Designing a minibinder against a MerR regulatory family protein

The starting design is an 83-residue minibinder that lays three helices against a MerR regulatory family protein from Bacillota. All structures and outcomes here come from computation, and none from experiment.

Target sequence, possibly a single domain: MKQYKPKEFSEMLNVSVKTLQRWDNHGVLPAYRNPKGRRYYTEEQYKEYMSIQEENKVGEVVIQIQVRKMI

Starting binder: SRSAKRMTKAAEQLIALLKKARAGGTGSQKKVYSSLIARAEDFREFFQTVERQPHLSGMLPGPMKRFQDLLNEVEATMKRFNQ

In silico complex, binder last:
């Protein structure tokens, strides 16, 4: 299982390590922690392909936002 | 991708809604809304990053689910404050 240190993963996404830390802290893209408590990211987080089921989830999120705006 | 573009727009709409709610809130409510806005802006930034780099589209499902969790939290917060 391929794992990436924050610097490696930041270069793959063309963002800063500070951005990755913010995304982890705010629950946008949570990092995994090793036993020493250091952040790492996984190949699965990077290479997962969009499926038909995931495309349907995009539609559900858009609908939920439209409904909630009426509240 | 189209999915990333839709999610970027969804995050923009949430930010606009939260800023409007903050404007009408008390001092303590403004702090809560400001925290939610900062989180929503990080989601927007993430979705824009994916939108600009098509090879990252596989990263969408997790952040999309967590964005739904944020929407639920926003809804609960707004109900709590309007009661």
């Amino acid at each position: 299982m391929k794992q990436y240190k924050p610097k490696e993963f930041s270069e793959m996404l063309n963002v800063s390590v500070k951005t990755l830390q913010r995304w982890d802290n705010h629950g946008v893209l949570p990092a995994y922690r090793n036993p020493k408590g250091r952040r790492y990211y996984t190949e699965e987080q990077y290479k997962e392909y969009m499926s038909i089921q995931e495309e349907n989830k995009v539609g559900e999120v858009v609908i939920q936002i439209q409904v909630r705006k009426m509240i | 991708s189209r999915s990333a573009k839709r999610m970027t727009k969804a995050a923009e709409q949430l930010i606009a809604l939260l800023k409007k709610a903050r404007a009408g809130g008390t001092g303590s409510q403004k702090k809560v809304y400001s925290s939610l806005i900062a989180r929503a802006e990080d989601f927007r930034e993430f979705f824009q990053t994916v939108e600009r780099q098509p090879h990252l589209s596989g990263m969408l499902p997790g952040p999309m689910k967590r964005f739904q969790d944020l929407l639920n939290e926003v809804e609960a917060t707004m109900k709590r404050f309007n009661q």

The binder's first helix rests on the target's C-terminal stretch, and its second faces target Arg22, Trp23 and His26. The third runs from a hydrophobic patch around target Leu13 and Tyr46 to the C-terminal stretch. Mutations always refer to the binder, and each design is compared with the parent sequence, the best so far.

What does R39Q+P63I do?

Prediction: The design is a far poorer predicted binder. In the parent sequence, Arg39 lies against target His26 and Pro63 grazes target Val28 and Leu29. The mutant has no reliable placement, so neither mutation can be singled out.

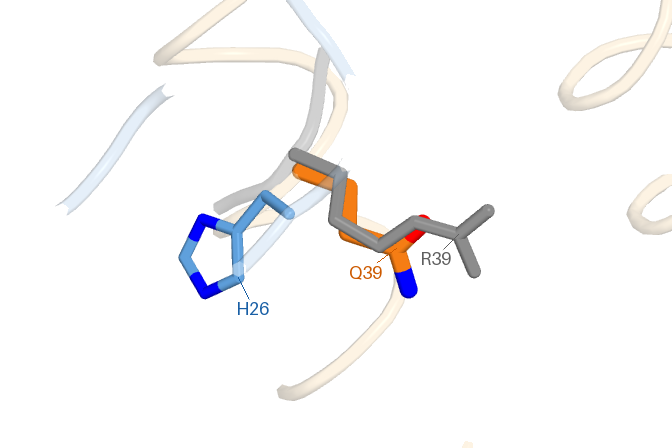
R39Q beside target His26, with the old side chain gray, the new one orange and target residues blue. The close-ups each come from a single predicted structure, whose polar contacts are dashed; only those that persist from model to model count as bonds in the text.

How does Q53K+R66K fare?

Prediction: The pair is predicted to be severely damaging. Binder Gln53 normally hydrogen-bonds to the target backbone at Leu13, and binder Arg66 at Gly27 and Val28. Lysine may reproduce these bonds poorly, but no dependable complex emerges to check.

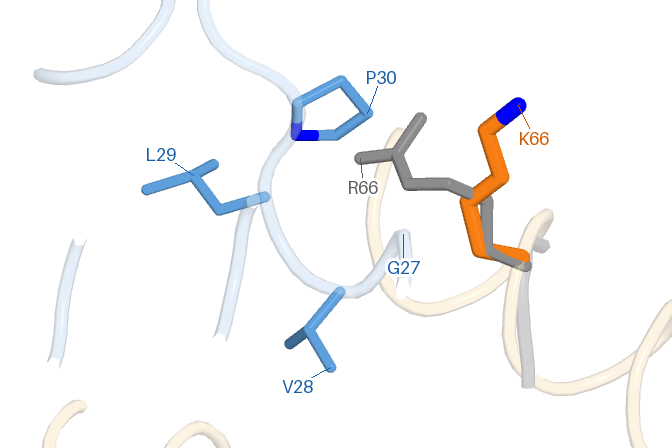
R66K with target Gly27, Val28, Leu29 and Pro30.

What follows from L56F+L71R?

Prediction: This is a poorer predicted binder. Binder Phe56 keeps leucine's partners and adds target Met12. Binder Arg71 only brushes target Met70, whereas leucine engaged Ile65 and Arg68. The binder shifts and sheds other third-helix contacts, perhaps because a charge suits this nonpolar spot badly.

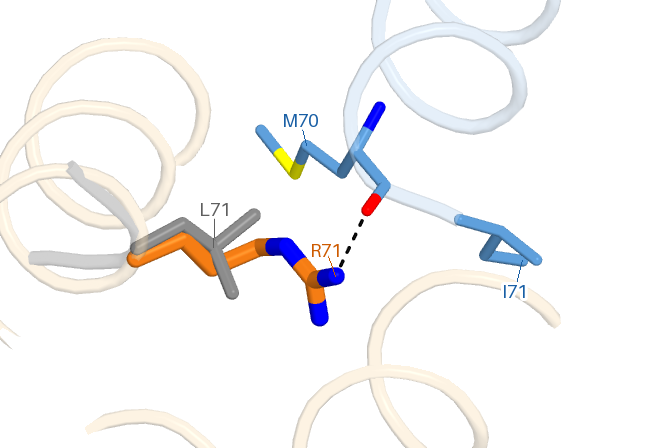
L71R near target Met70 and Ile71, with the old binder laid onto the new pose.

What about E45K+P63A?

Prediction: The mutations are predicted to be damaging. Binder Glu45 forms a salt bridge with target Arg22 and a hydrogen bond with Trp23. Lysine loses both, meets target Thr19 and puts a positive charge near Arg22, plausibly contributing to a shift in pose. Binder Ala63, like proline, makes little contact.

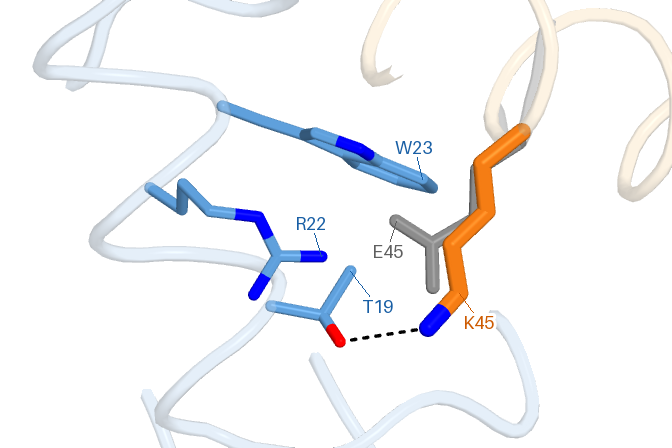
E45K with target Thr19, Arg22 and Trp23.

Where does S3F+F46V lead?

Prediction: The result is a much poorer predicted binder. Binder Ser3 is peripheral, while Phe46 presses against target Trp23 and Val28. Valine may be too small to replace that ring, although the mutant's placement is too uncertain to tell.

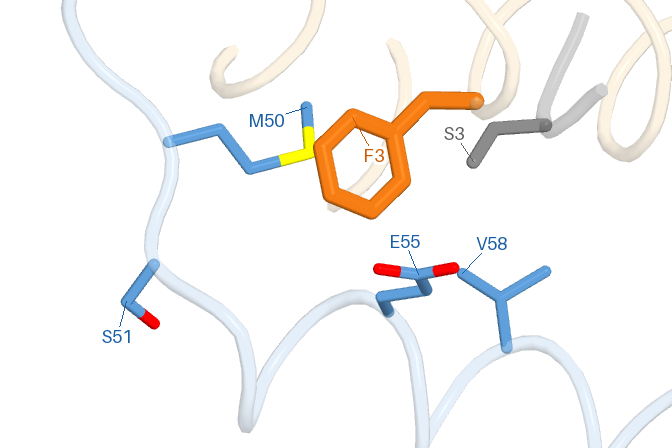
S3F near target Met50, Glu55 and Val58.

What happens with A10H+S57R?

Prediction: This is a better predicted binder and becomes the parent sequence. Where binder Ala10 touched target Ile65, the larger histidine meets Ile63, Gln64 and Val67. Binder Arg57 stays at the margin. The pose moves, letting binder Ser3 and Arg6 bond with target Glu60, so the gain may reflect the whole rearrangement.

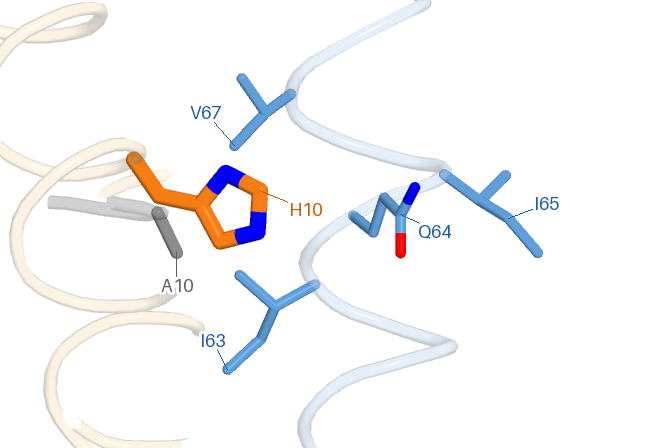
A10H with target Ile63, Gln64, Ile65 and Val67.

How does R39L+L71F compare?

Prediction: The pair is predicted to be damaging. Binder Leu39 still meets target His26, and binder Phe71 adds target Ile63 to leucine's partners. However, binder Pro61 and Met64 lose packing, which suggests that the ring disturbs the seating of its helix.

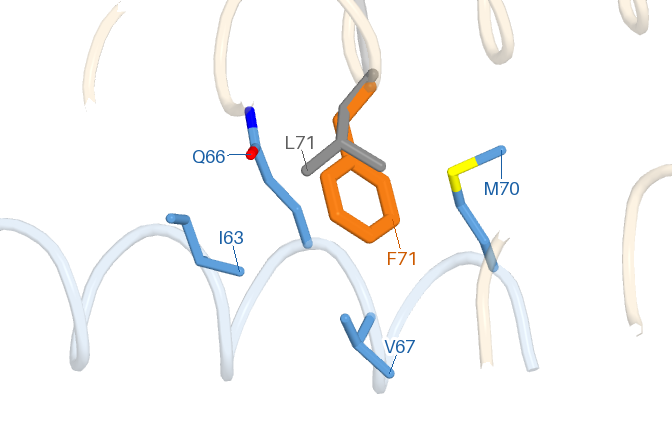
L71F among target Ile63, Gln66, Val67 and Met70.

What comes of T8V+D42S?

Prediction: The combination is predicted to be advantageous and is carried forward. Binder Ser42 keeps the hydrogen bond to target His26 but gives up aspartate's salt bridge to Arg22 and its contacts with Trp23. Binder position 8 has no lasting contact before or after. These contacts do not explain the gain.

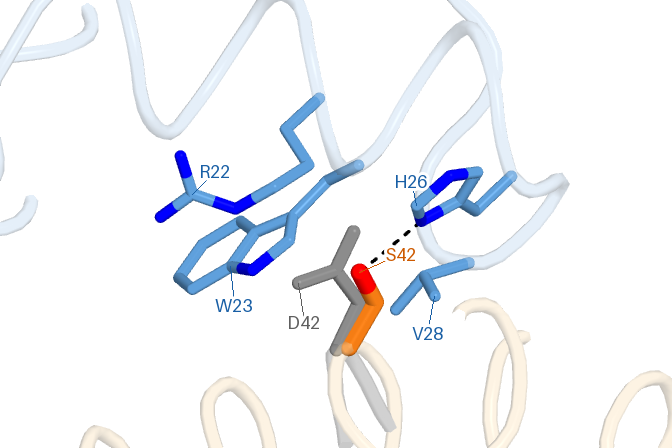
D42S with target Arg22, Trp23 and His26.

What is the effect of E45R+H55E?

Prediction: The design is a far poorer predicted binder. Binder His55 scarcely reaches the target, whereas Glu45 bonds with target Arg22 and Trp23. No trustworthy pose results, but repulsion from Arg22 would fit both this arginine and the earlier lysine.

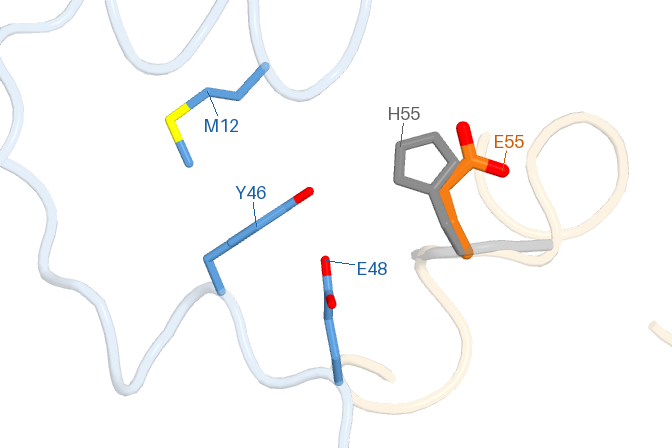
H55E laid onto the earlier pose, near target Met12, Tyr46 and Glu48.

How does S3D+F43W turn out?

Prediction: These mutations are predicted to be damaging. Binder Asp3 loses serine's hydrogen bond to target Glu60, while binder Trp43 keeps phenylalanine's contact with target Val28. The binder shifts, and its Leu56 and Met59 lose hydrophobic contacts, a likely cost.

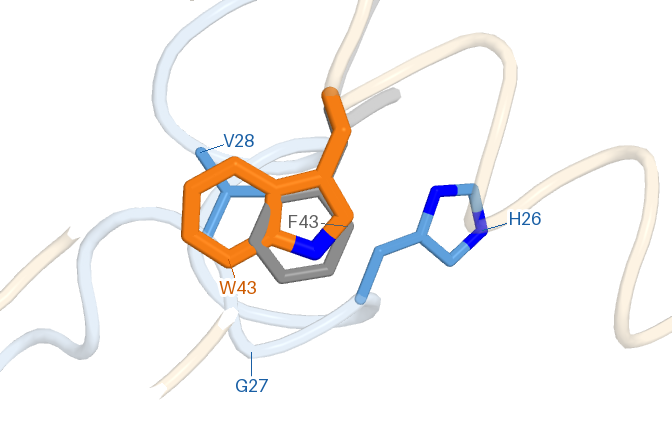
F43W beside target His26, Gly27 and Val28.

What does R6Y+Q53T bring?

Prediction: The pair is predicted to be tolerated, with no clear change, and the parent sequence stays. Binder Tyr6 replaces the salt bridge to target Glu60 with packing, and binder Thr53 drops the backbone bond to target Leu13. Neither polar interaction appears essential.

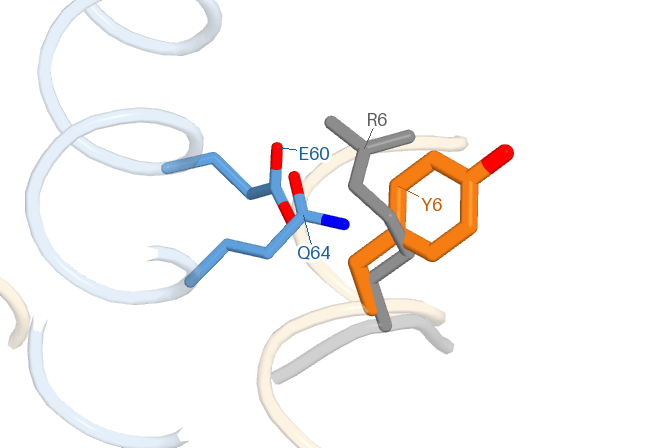
R6Y with target Glu60 and Gln64.

And L60F+P63V?

Prediction: This is a much poorer predicted binder. Binder Phe60 skims target Asn56, where leucine had no regular partner, and binder Val63 grazes target Val28 as proline did. Such faint contacts leave the loss unexplained, though proline may matter for backbone shape.

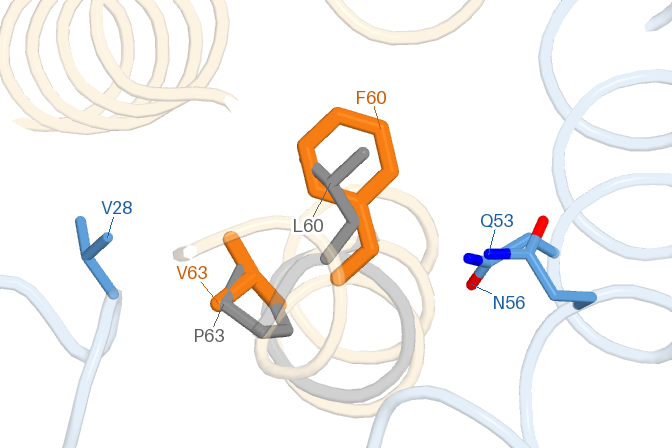
L60F+P63V near target Val28, Gln53 and Asn56.

What results from R39E+P61R?

Prediction: The design is a poorer predicted binder. Binder Glu39 remains against target His26. Binder Arg61 trades proline's packing against target Ile52 and Asn56 for a salt bridge with Glu55, which may not repay the lost fit.

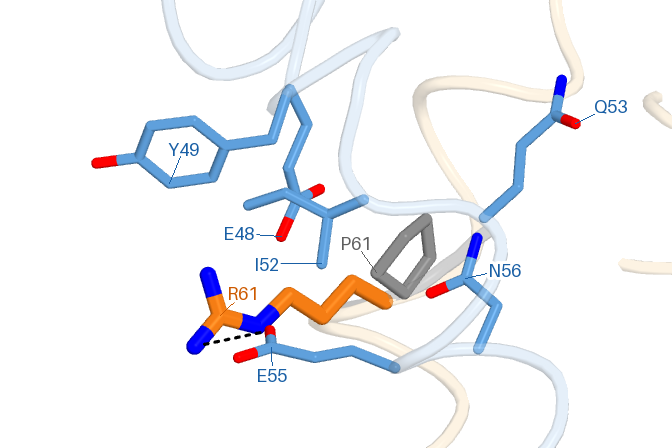
P61R with target Ile52, Glu55 and Asn56.

How does R6N+S42Q perform?

Prediction: It is a comparable predicted binder and is not retained. Binder Asn6 hydrogen-bonds to target Glu60 in place of the salt bridge. Binder Gln42 moves its hydrogen bond from target His26 to Arg22 and also touches Trp23. Both sites seem to accept alternative polar groups.

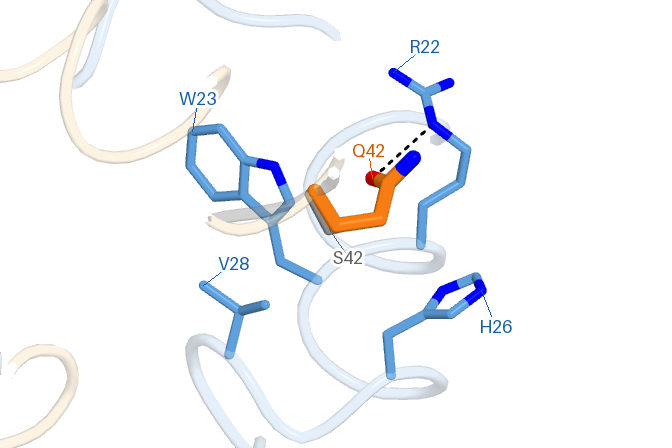
S42Q with target Arg22, Trp23 and His26.

What does L14E+S42F change?

Prediction: The pair is predicted to be damaging. Binder position 14, previously unengaged, gains a salt bridge to target Arg68, while binder Phe42 lies against target Arg22 and His26 without serine's hydrogen bond. The pose shifts and binder Glu45 loses target Trp23, which may outweigh the additions.

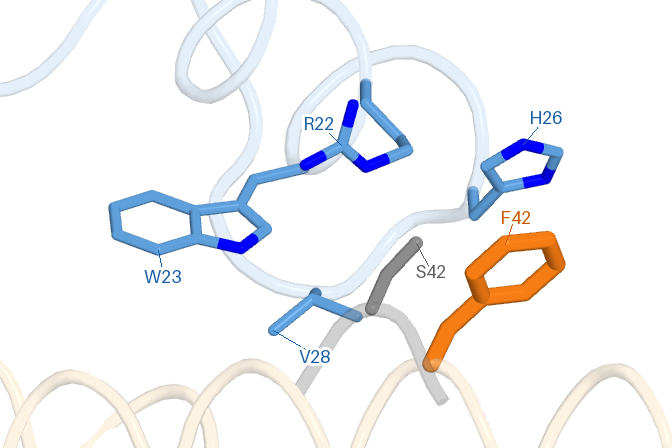
S42F with target Arg22, Trp23 and His26.

Where does S3E+A38Y land?

Prediction: It is a better predicted binder and becomes the parent sequence. Binder Glu3 gives up the hydrogen bond to target Glu60, and binder Tyr38, like alanine, hardly reaches target His26. Elsewhere, binder Arg6 and Leu71 gain packing against target Glu60 and Ile63 respectively, so the benefit may be indirect.

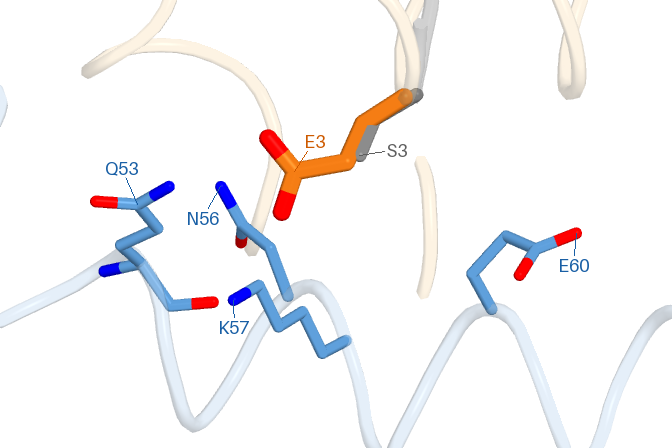
S3E near target Gln53, Asn56, Lys57 and Glu60.

What happens with Y38I+R66H?

Prediction: The mutations are predicted to be tolerated, with no real gain, and the parent sequence stands. Binder Ile38 remains marginal. Binder His66 preserves arginine's backbone bonds to target Gly27 and Val28 and its contact with Pro30, which probably explains the similar outcome.

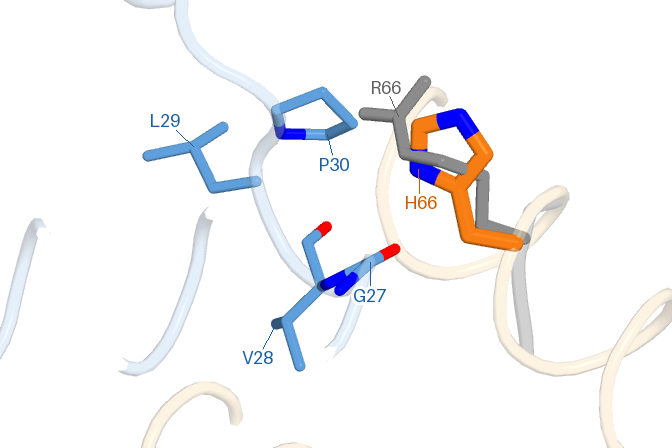
R66H with target Gly27, Val28 and Pro30.

How does Q53F+M59D fare?

Prediction: The pair is predicted to be highly damaging. Binder Met59 normally nestles among target Phe9, Leu13, Leu29, Gln45 and Tyr46, where burying a charge should be costly. Phenylalanine also removes binder Gln53's bonding group, though threonine was tolerated there. The mutant cannot be placed reliably, so aspartate is only the likelier cause.

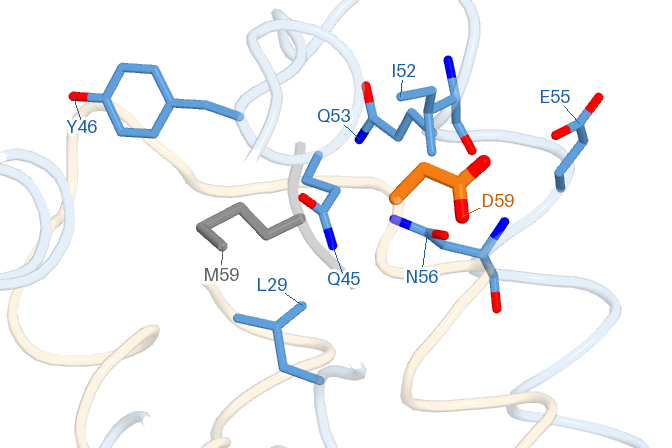
M59D laid onto the earlier pose, near target Leu29, Gln45 and Tyr46.

The best design overall carries S3E+T8V+A10H+A38Y+D42S+S57R. It is a far better predicted binder than the start, with a confidently modelled interface.

Final binder: SREAKRMVKHAEQLIALLKKARAGGTGSQKKVYSSLIYRAESFREFFQTVERQPHLRGMLPGPMKRFQDLLNEVEATMKRFNQ

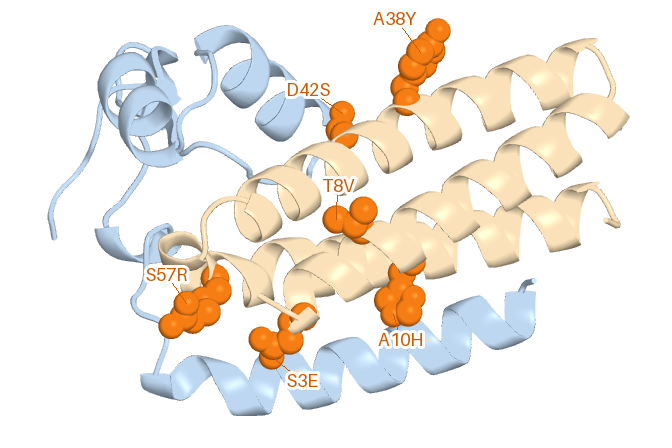
The final complex, with the target pale blue, the binder pale orange and side chains that differ from the start as orange spheres.

Because mutations came in pairs, preferences at single positions are inferences. The predictions favor a hydrophobic center, with binder Leu56 and Met59 on the patch around target Leu13 and Tyr46, and binder Phe43 and Phe46 around target Val28 and Trp23. Along the target's C-terminal helix, they favor binder His10 near target Ile63 and Gln64, and leucine over arginine or phenylalanine at binder position 71.

Among polar contacts, they favor binder Glu45 facing target Arg22 and Trp23, neutral serine or glutamine at binder position 42, and arginine or histidine at 66 to bond with the target backbone. Binder positions 6 and 53 allow some variation. The predictions argue against a positive charge at binder position 45, an acid at 59, bulkier rings at 42 or 43, and replacing binder Arg39, Pro61 or Pro63. They also favor preserving the existing fit over adding a salt bridge at its expense.